Substitutions in a minibinder against a Phaeodactylibacter DUF4174 protein

Let us begin with the surface the binder covers. Our target, a DUF4174 domain-containing protein from Phaeodactylibacter, presents loops and helix edges where an exposed tryptophan, a leucine and two methionines lie among polar and charged groups. The 78-residue minibinder meets it with a long N-terminal loop and two helices. Every structure and outcome here is a computed prediction, and none comes from an assay.

Target sequence: MKKFVWFVGSLLFAHLGSAQPLQEHLWQHRVVLLLAPDAEEAALKQQLNLWTATPEEVTDRDLVLYQLFQHSGTGPGGTPLQPEVLRLLTNRYGPVPEQGLKFVLIGKDGTVKTEQEAVVPMQELFGRIDRMPMRRSEMRRSKN

Starting binder: QELPQFSTGKGENPPPPELEGPVKDYKKQRKQLMEQLQKAEAQGEEGAEEAERIKQQLQQLSSNNYQARANYLRQKAQ

Computed backbone of the complex, before any changes:
């Protein structure tokens, strides 16, 4: 149910094209950007396998995923990025590496929290998020 | 004018006091619009025009929220 709602929200921004590329996520989502030369990059595939193996933990932390390649990209739910959106994202968070993977985490407050040129184990990602003030507050409100 | 890139603070901080009300209102309005969008999309072609109207409202709402934080940051930098 909630996954469907997230997917719909992402389509709105990709369709309009002229908005700041991540504005819909401010105060709503934590954003992971995966930058790689193309979809066949081994480190990218490894990261995606880890990501898809932990869907409940991803959803619980309001995480959304972007994949940015040299000439294409996708947003949450696999929605293709408009070329201008791709350009803005790669200019700000890039460059797209010639090989391997660049991993970027952006918090709900819109600031970069992690920037690594390696596969990030999901438990390391979750642990880092769980130590953040907004996440600790979220966990207190949702605890029963 | 390009919006400022957010600071690289280590923690994920809640909205400052000046933005607490606006952010709470934004989240409430966004939730309501998302629910309306889901209903419109469930109607297929009959709901397509309404769904597009709601998407434009969501885009404007998100833009206003983003600009409010950007204005706050510019004001604090003075």
């Amino acid at each position: 149910m909630k996954k469907f709602v997230w997917f719909v929200g992402s389509l709105l921004f990709a369709h309009l094209g002229s908005a700041q590329p991540l504005q819909e996520h401010l105060w709503q989502h934590r954003v992971v950007l995966l930058l790689a030369p193309d979809a066949e990059e081994a480190a990218l595939k490894q990261q995606l396998n880890l990501w898809t193996a932990t869907p409940e933990e991803v959803t619980d932390r309001d995480l959304v995923l972007y994949q940015l390649f040299q000439h294409s990209g996708t947003g949450p739910g696999g929605t293709p990025l408009q070329p201008e959106v791709l350009r803005l994202l790669t200019n700000r968070y890039g460059p797209v590496p010639e090989q391997g993977l660049k991993f970027v985490l952006i918090g709900k407050d819109g600031t970069v929290k992690t920037e690594q040129e390696a596969v990030v184990p999901m438990q390391e990602l979750f642990g880092r998020i769980d130590r953040m003030p907004m996440r600790r507050s979220e966990m207190r409100r949702s605890k029963n | 004018q390009e919006l400022p890139q957010f600071s690289t603070g280590k923690g994920e901080n809640p909205p400052p006091p000046e933005l607490e009300g606006p952010v709470k209102d934004y989240k409430k309005q966004r939730k309501q619009l998302m629910e309306q969008l889901q209903k419109a999309e469930a109607q297929g072609e009959e709901g397509a025009e309404e769904a597009e109207r709601i998407k434009q409202q969501l885009q404007q709402l998100s833009s206003n929220n983003y600009q409010a934080r950007a204005n706050y940051l510019r004001q604090k930098a003075q």

Each round is compared with the template, the best design so far.

Round 1. We change Lys27 to Gln in the binder's first helix, where lysine packs against target Trp27. Predicted affinity is far lower. The binder shifts, and glutamine only grazes target Trp27, Asp62, Lys108 and Glu138. Lysine's longer, positively charged chain may suit the tryptophan ring better.

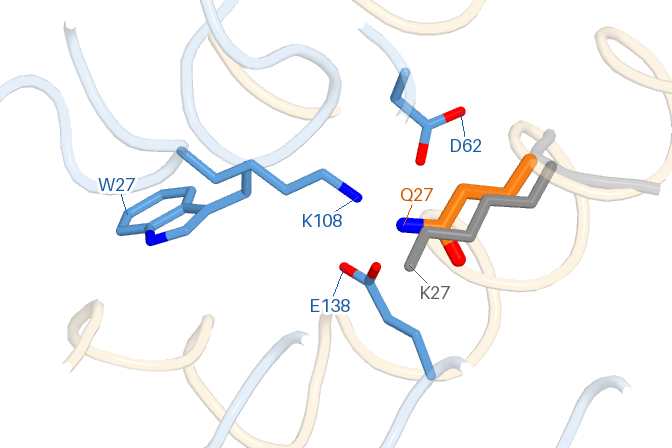
Binder Lys27 to Gln near target Trp27, Asp62, Lys108 and Glu138, with the old side chain gray, the new one orange and target residues blue. Each close-up shows one of several predicted models, with close polar atoms joined by dashes; some don't hold up in repeat predictions, and the text doesn't count them.

Round 2. In the binder's loop, Gln5 brushes target Arg92, and we try Gln5 to Glu. The substitution is predicted to be strongly deleterious. No reliable binding arrangement emerges. One might expect a salt bridge with the arginine, so the contacts leave this unexplained.

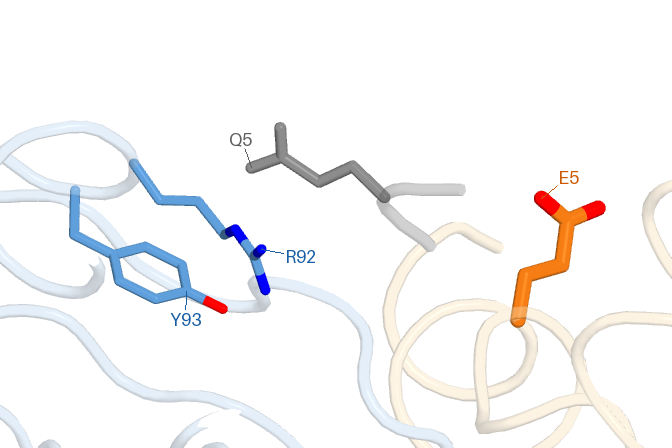
Binder Gln5 to Glu, with target Arg92 and Tyr93.

Round 3. Next door we make Phe6 to Ile, replacing a ring that lightly touches target Asp109 and Thr111. Predicted affinity is much lower. The binder moves, and isoleucine finds no lasting contact. Perhaps its branched side chain supports the loop's shape less well.

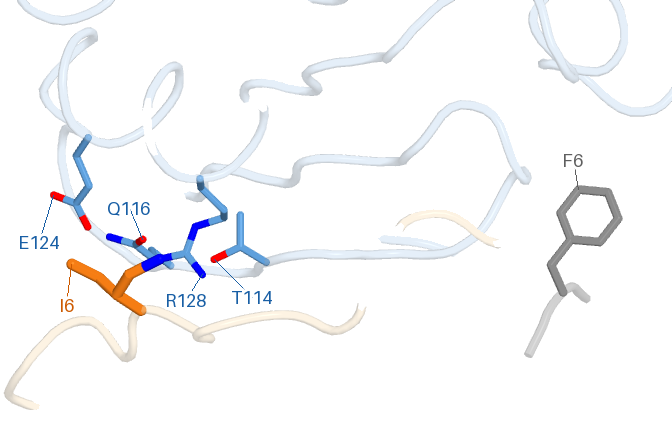
Binder Phe6 to Ile, with target Thr114, Gln116, Glu124 and Arg128.

Round 4. We return to the binder lysine lying against target Trp27, with Lys27 to Phe. This is predicted to be highly deleterious, and the binder's placement becomes uncertain. Since neither an amide nor a ring substitutes for lysine, its reach, flexibility or charge probably matters.

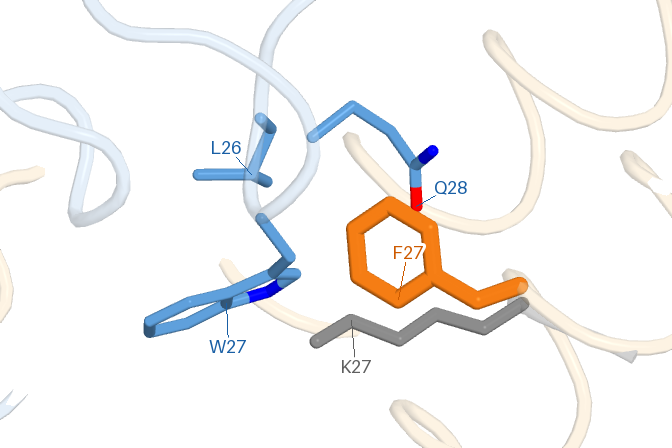
Binder Lys27 to Phe, with target Leu26, Trp27 and Gln28.

Round 5. On the binder's second helix, Ser63 to Asp alters a residue just within reach of target Gln23. Predicted affinity is lower. Aspartate forms a hydrogen bond to Gln23, but the binder shifts, which may cost more than the bond supplies.

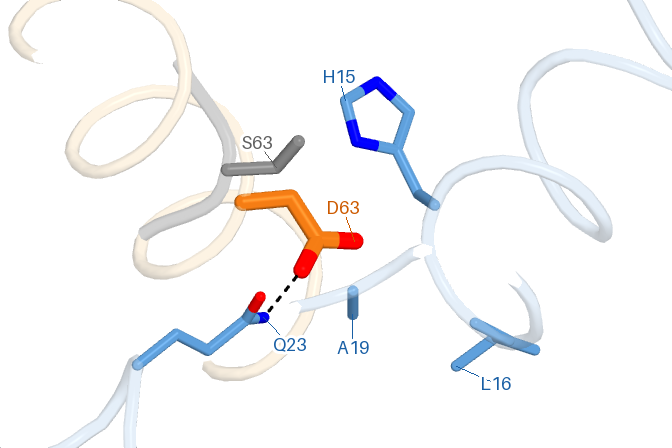
Binder Ser63 to Asp, with target His15, Leu16, Ala19 and Gln23.

Round 6. Binder Asn13 hydrogen-bonds through its backbone to target Asp109, and we try Asn13 to Ser. The predicted effect is strongly deleterious, with no dependable model of the complex. Serine has the same backbone atoms, so asparagine may help hold the loop in position.

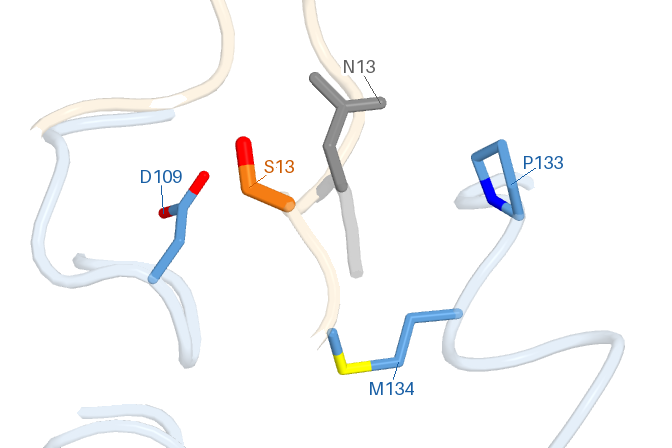
Binder Asn13 to Ser, with target Asp109, Pro133 and Met134.

Round 7. Val23 to Lys changes a residue of the binder's first helix that rests on target Trp27. Predicted affinity comes out far lower. The binder has no well-defined position, plausibly because a long, charged chain fits poorly where a compact, nonpolar one met the ring.

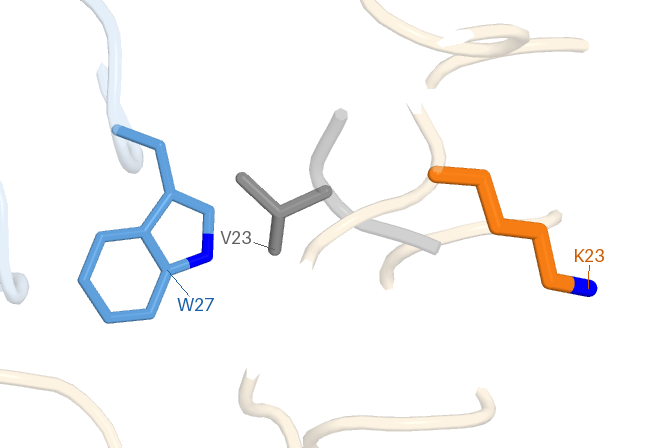
Binder Val23 to Lys, with target Trp27.

Round 8. Two loop substitutions come together, Glu2 to Trp and Gly11 to Asn. Binder Glu2 has no steady partner, while the Gly11 backbone hydrogen-bonds to target Lys113. The pair is predicted to be strongly deleterious. The complex cannot be modelled with confidence, and we cannot assign the loss to either change.

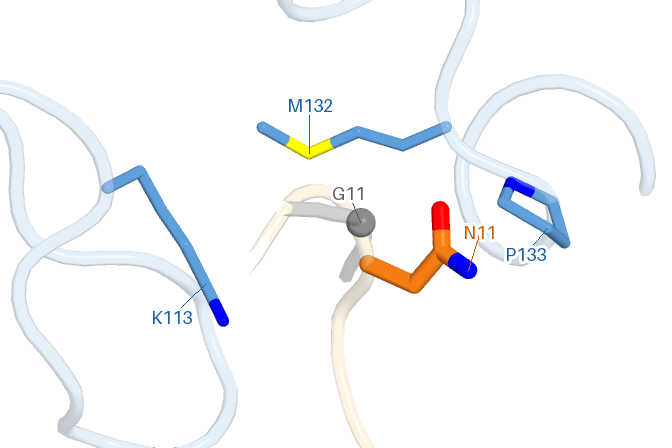
Binder Gly11 to Asn, with target Lys113, Met132 and Pro133.

Round 9. Now consider Glu12 to Ile in the binder's loop. Glutamate forms a salt bridge with target Arg30 and packs against Gly107, Lys108, Met132 and Met134. It hydrogen-bonds to the Lys108 backbone, shares a backbone bond with Met134, and sits near the like-charged Glu138. Predicted affinity is much lower. The binder docks differently, with isoleucine against target Trp27 and Asp109, which suggests that glutamate's polar network anchors the loop.

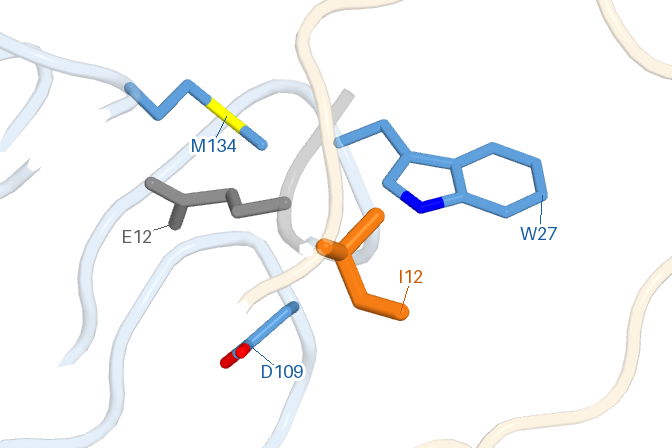
Binder Glu12 to Ile, with target Trp27, Asp109 and Met134.

Round 10. In the binder's second helix, Asn65 skims target Leu26 and Trp27, and we make Asn65 to Asp. This is predicted to be very deleterious. No convincing arrangement is found, possibly because a negative charge is costly beside these nonpolar groups.

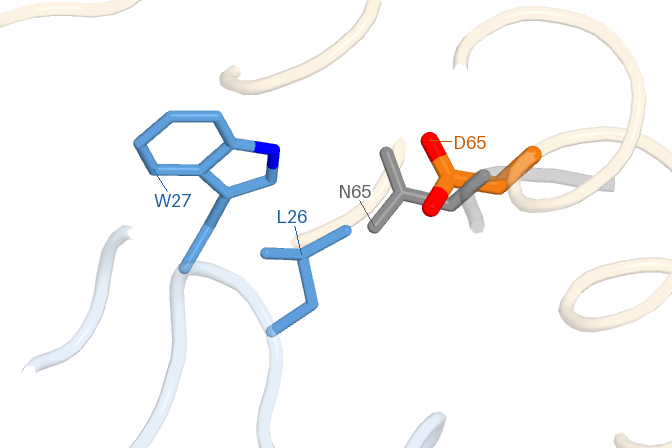
Binder Asn65 to Asp, with target Leu26 and Trp27.

Round 11. Pro15 to Trp replaces a residue of the binder's loop that packs against target Trp27. Far lower affinity is predicted, and the docking is uncertain. Tryptophan may be too bulky here, and the loop also loses proline's stiffness.

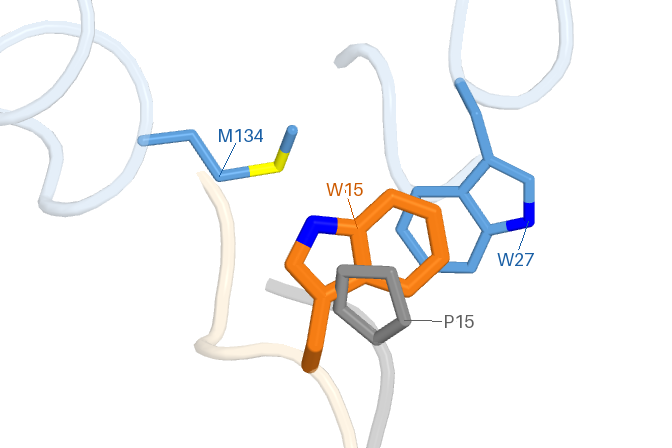
Binder Pro15 to Trp, with target Trp27 and Met134.

Round 12. We try Arg69 to Tyr in the binder's second helix. Arginine lies on target Leu26 and Trp27 and hydrogen-bonds to the Asp109 backbone. The substitution is predicted to be beneficial and enters the template. The binder shifts, and tyrosine keeps the packing without the hydrogen bond. An aromatic ring probably suits this nonpolar patch better.

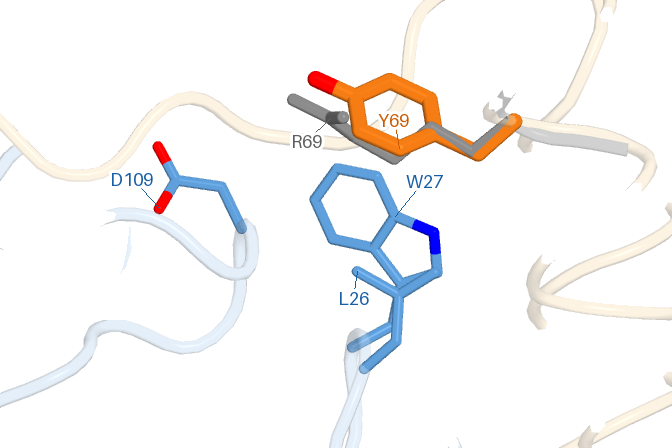
Binder Arg69 to Tyr, with target Leu26, Trp27 and Asp109.

Round 13. At the binder's tip, Gln1 to Glu changes a residue with no lasting target contact. The effect is predicted to be neutral, so we keep Gln1. Glutamate bonds to target Gln20 through its backbone, which would need no particular side chain.

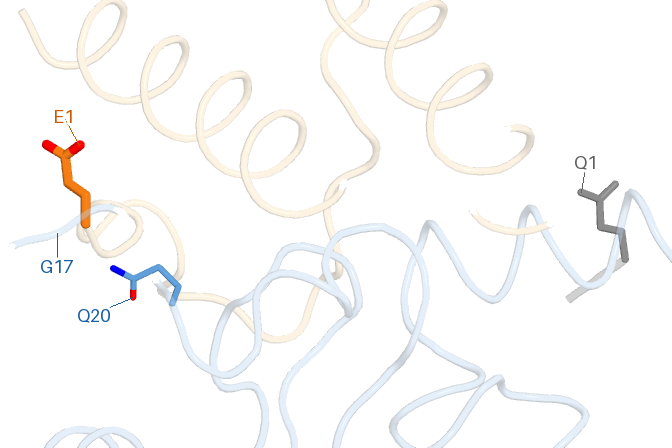
Binder Gln1 to Glu, with target Gly17 and Gln20.

Round 14. Here Glu2 to Trp is made alone, again replacing a binder residue without a steady partner. Predicted affinity is higher, and Trp2 joins the template. It packs against target Gln20, Pro21, Leu88, Arg92 and Tyr93, likely securing the end of the loop. Round 8 differed in having Asn11 and Arg69, so context seems to matter.

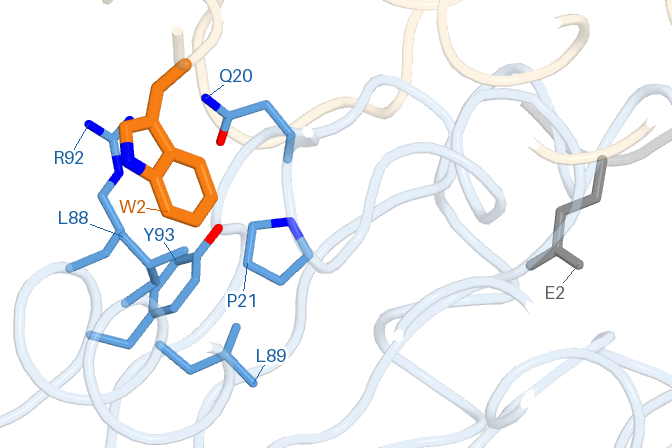
Binder Glu2 to Trp, with target Gln20, Pro21, Leu88, Leu89, Arg92 and Tyr93.

Round 15. Ser62 to Ala, in the binder's second helix, removes a hydroxyl from a residue that hydrogen-bonds to target Gln23 and packs against Gln23 and Glu24. Predicted affinity is about the same, and serine stays. Alanine keeps only the packing. Binder Gln59 also loses its backbone bond to Gln23, while binder Arg30 gains a hydrogen bond to target Gln28, perhaps compensating.

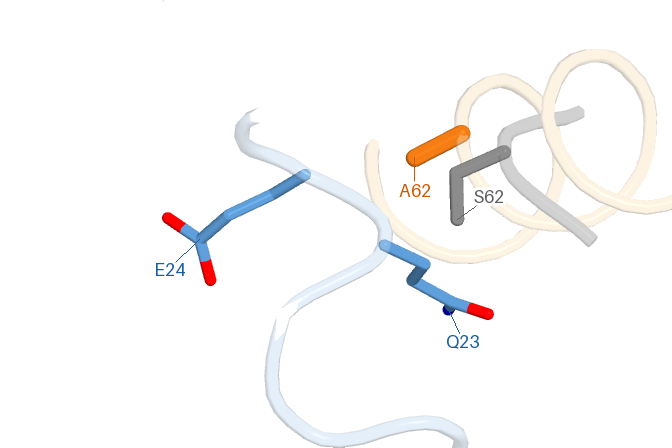
Binder Ser62 to Ala, with target Gln23 and Glu24.

Round 16. With Trp2 to Lys, we replace the binder ring seated among target Gln20, Pro21, Leu88, Arg92 and Tyr93. This is predicted to be deleterious, so Trp2 remains. Lysine finds no stable contact and the binder shifts. Binder Leu3 leaves target Gly110, although binder Tyr26 gains a hydrogen bond to the target's Glu24 backbone. The site appears to prefer a broad ring to either charge.

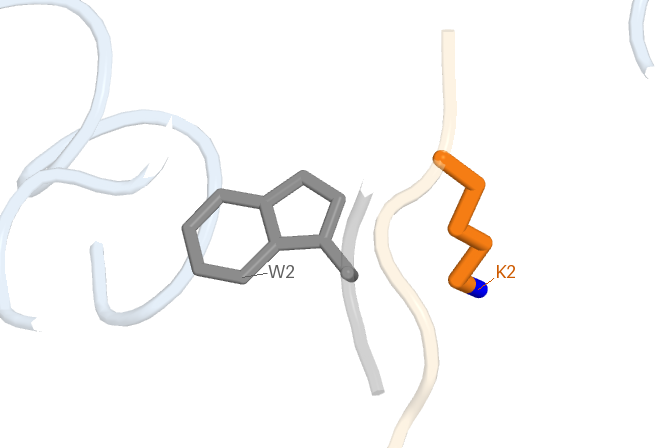
Close-up of binder Trp2 to Lys.

Round 17. We pair Gly11 to Asn with Pro14 to Phe in the binder's loop. Gly11 has its backbone bond to target Lys113, and Pro14 rests on target Met134. Together they are predicted to be beneficial, and both are kept. Asn11 retains the bond and packs against target Pro133, while Phe14 covers Pro133, Met134 and Ser137. Binder Asn13 gains packing on target Asp109, and binder Glu12 loses its backbone bond with Met134. The broader packing may explain the gain, but neither substitution is tested alone.

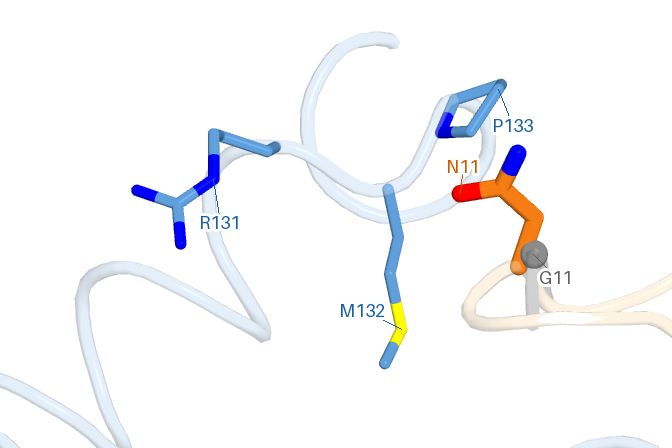
Binder Gly11 to Asn, with target Arg131, Met132 and Pro133.

The best design therefore carries Trp2, Asn11, Phe14 and Tyr69. Its predicted affinity is far higher than at the start, and its interface is modelled with confidence.

Final binder: QWLPQFSTGKNENFPPPELEGPVKDYKKQRKQLMEQLQKAEAQGEEGAEEAERIKQQLQQLSSNNYQAYANYLRQKAQ

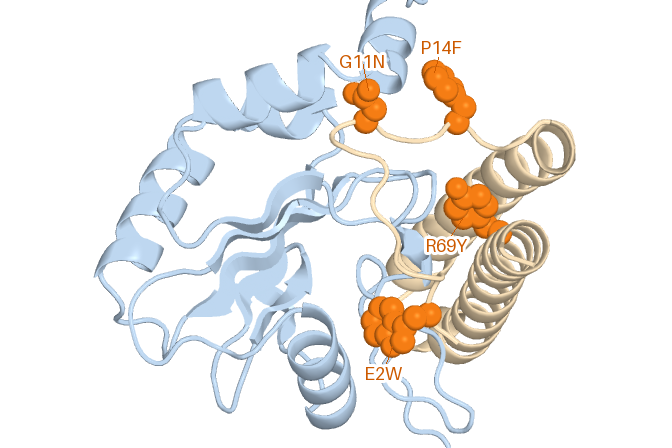
The whole final complex, with the target pale blue, the binder pale orange and side chains that differ from the start as orange spheres.

So what does this target want? The predictions favor surrounding its Trp27 with the binder's compact Pro15 and Val23, long Lys27 and aromatic Tyr69, which also covers target Leu26. They favor glutamate at binder position 12, paired with target Arg30, and tryptophan at position 2, against target Pro21, Leu88, Arg92 and Tyr93. Binder Asn11 and Phe14 are favored as a pair around target Pro133 and Met134, with Asn13 retained beside target Asp109.

Binder positions 1 and 62 tolerate the conservative changes tried. The predictions argue against acids at binder positions 5, 63 and 65, lysine at 2 or 23, tryptophan at 15, isoleucine at 6 or 12, serine at 13, and glutamine or phenylalanine at 27. Overall, they favor adding aromatic packing at selected sites while preserving the loop's polar anchor.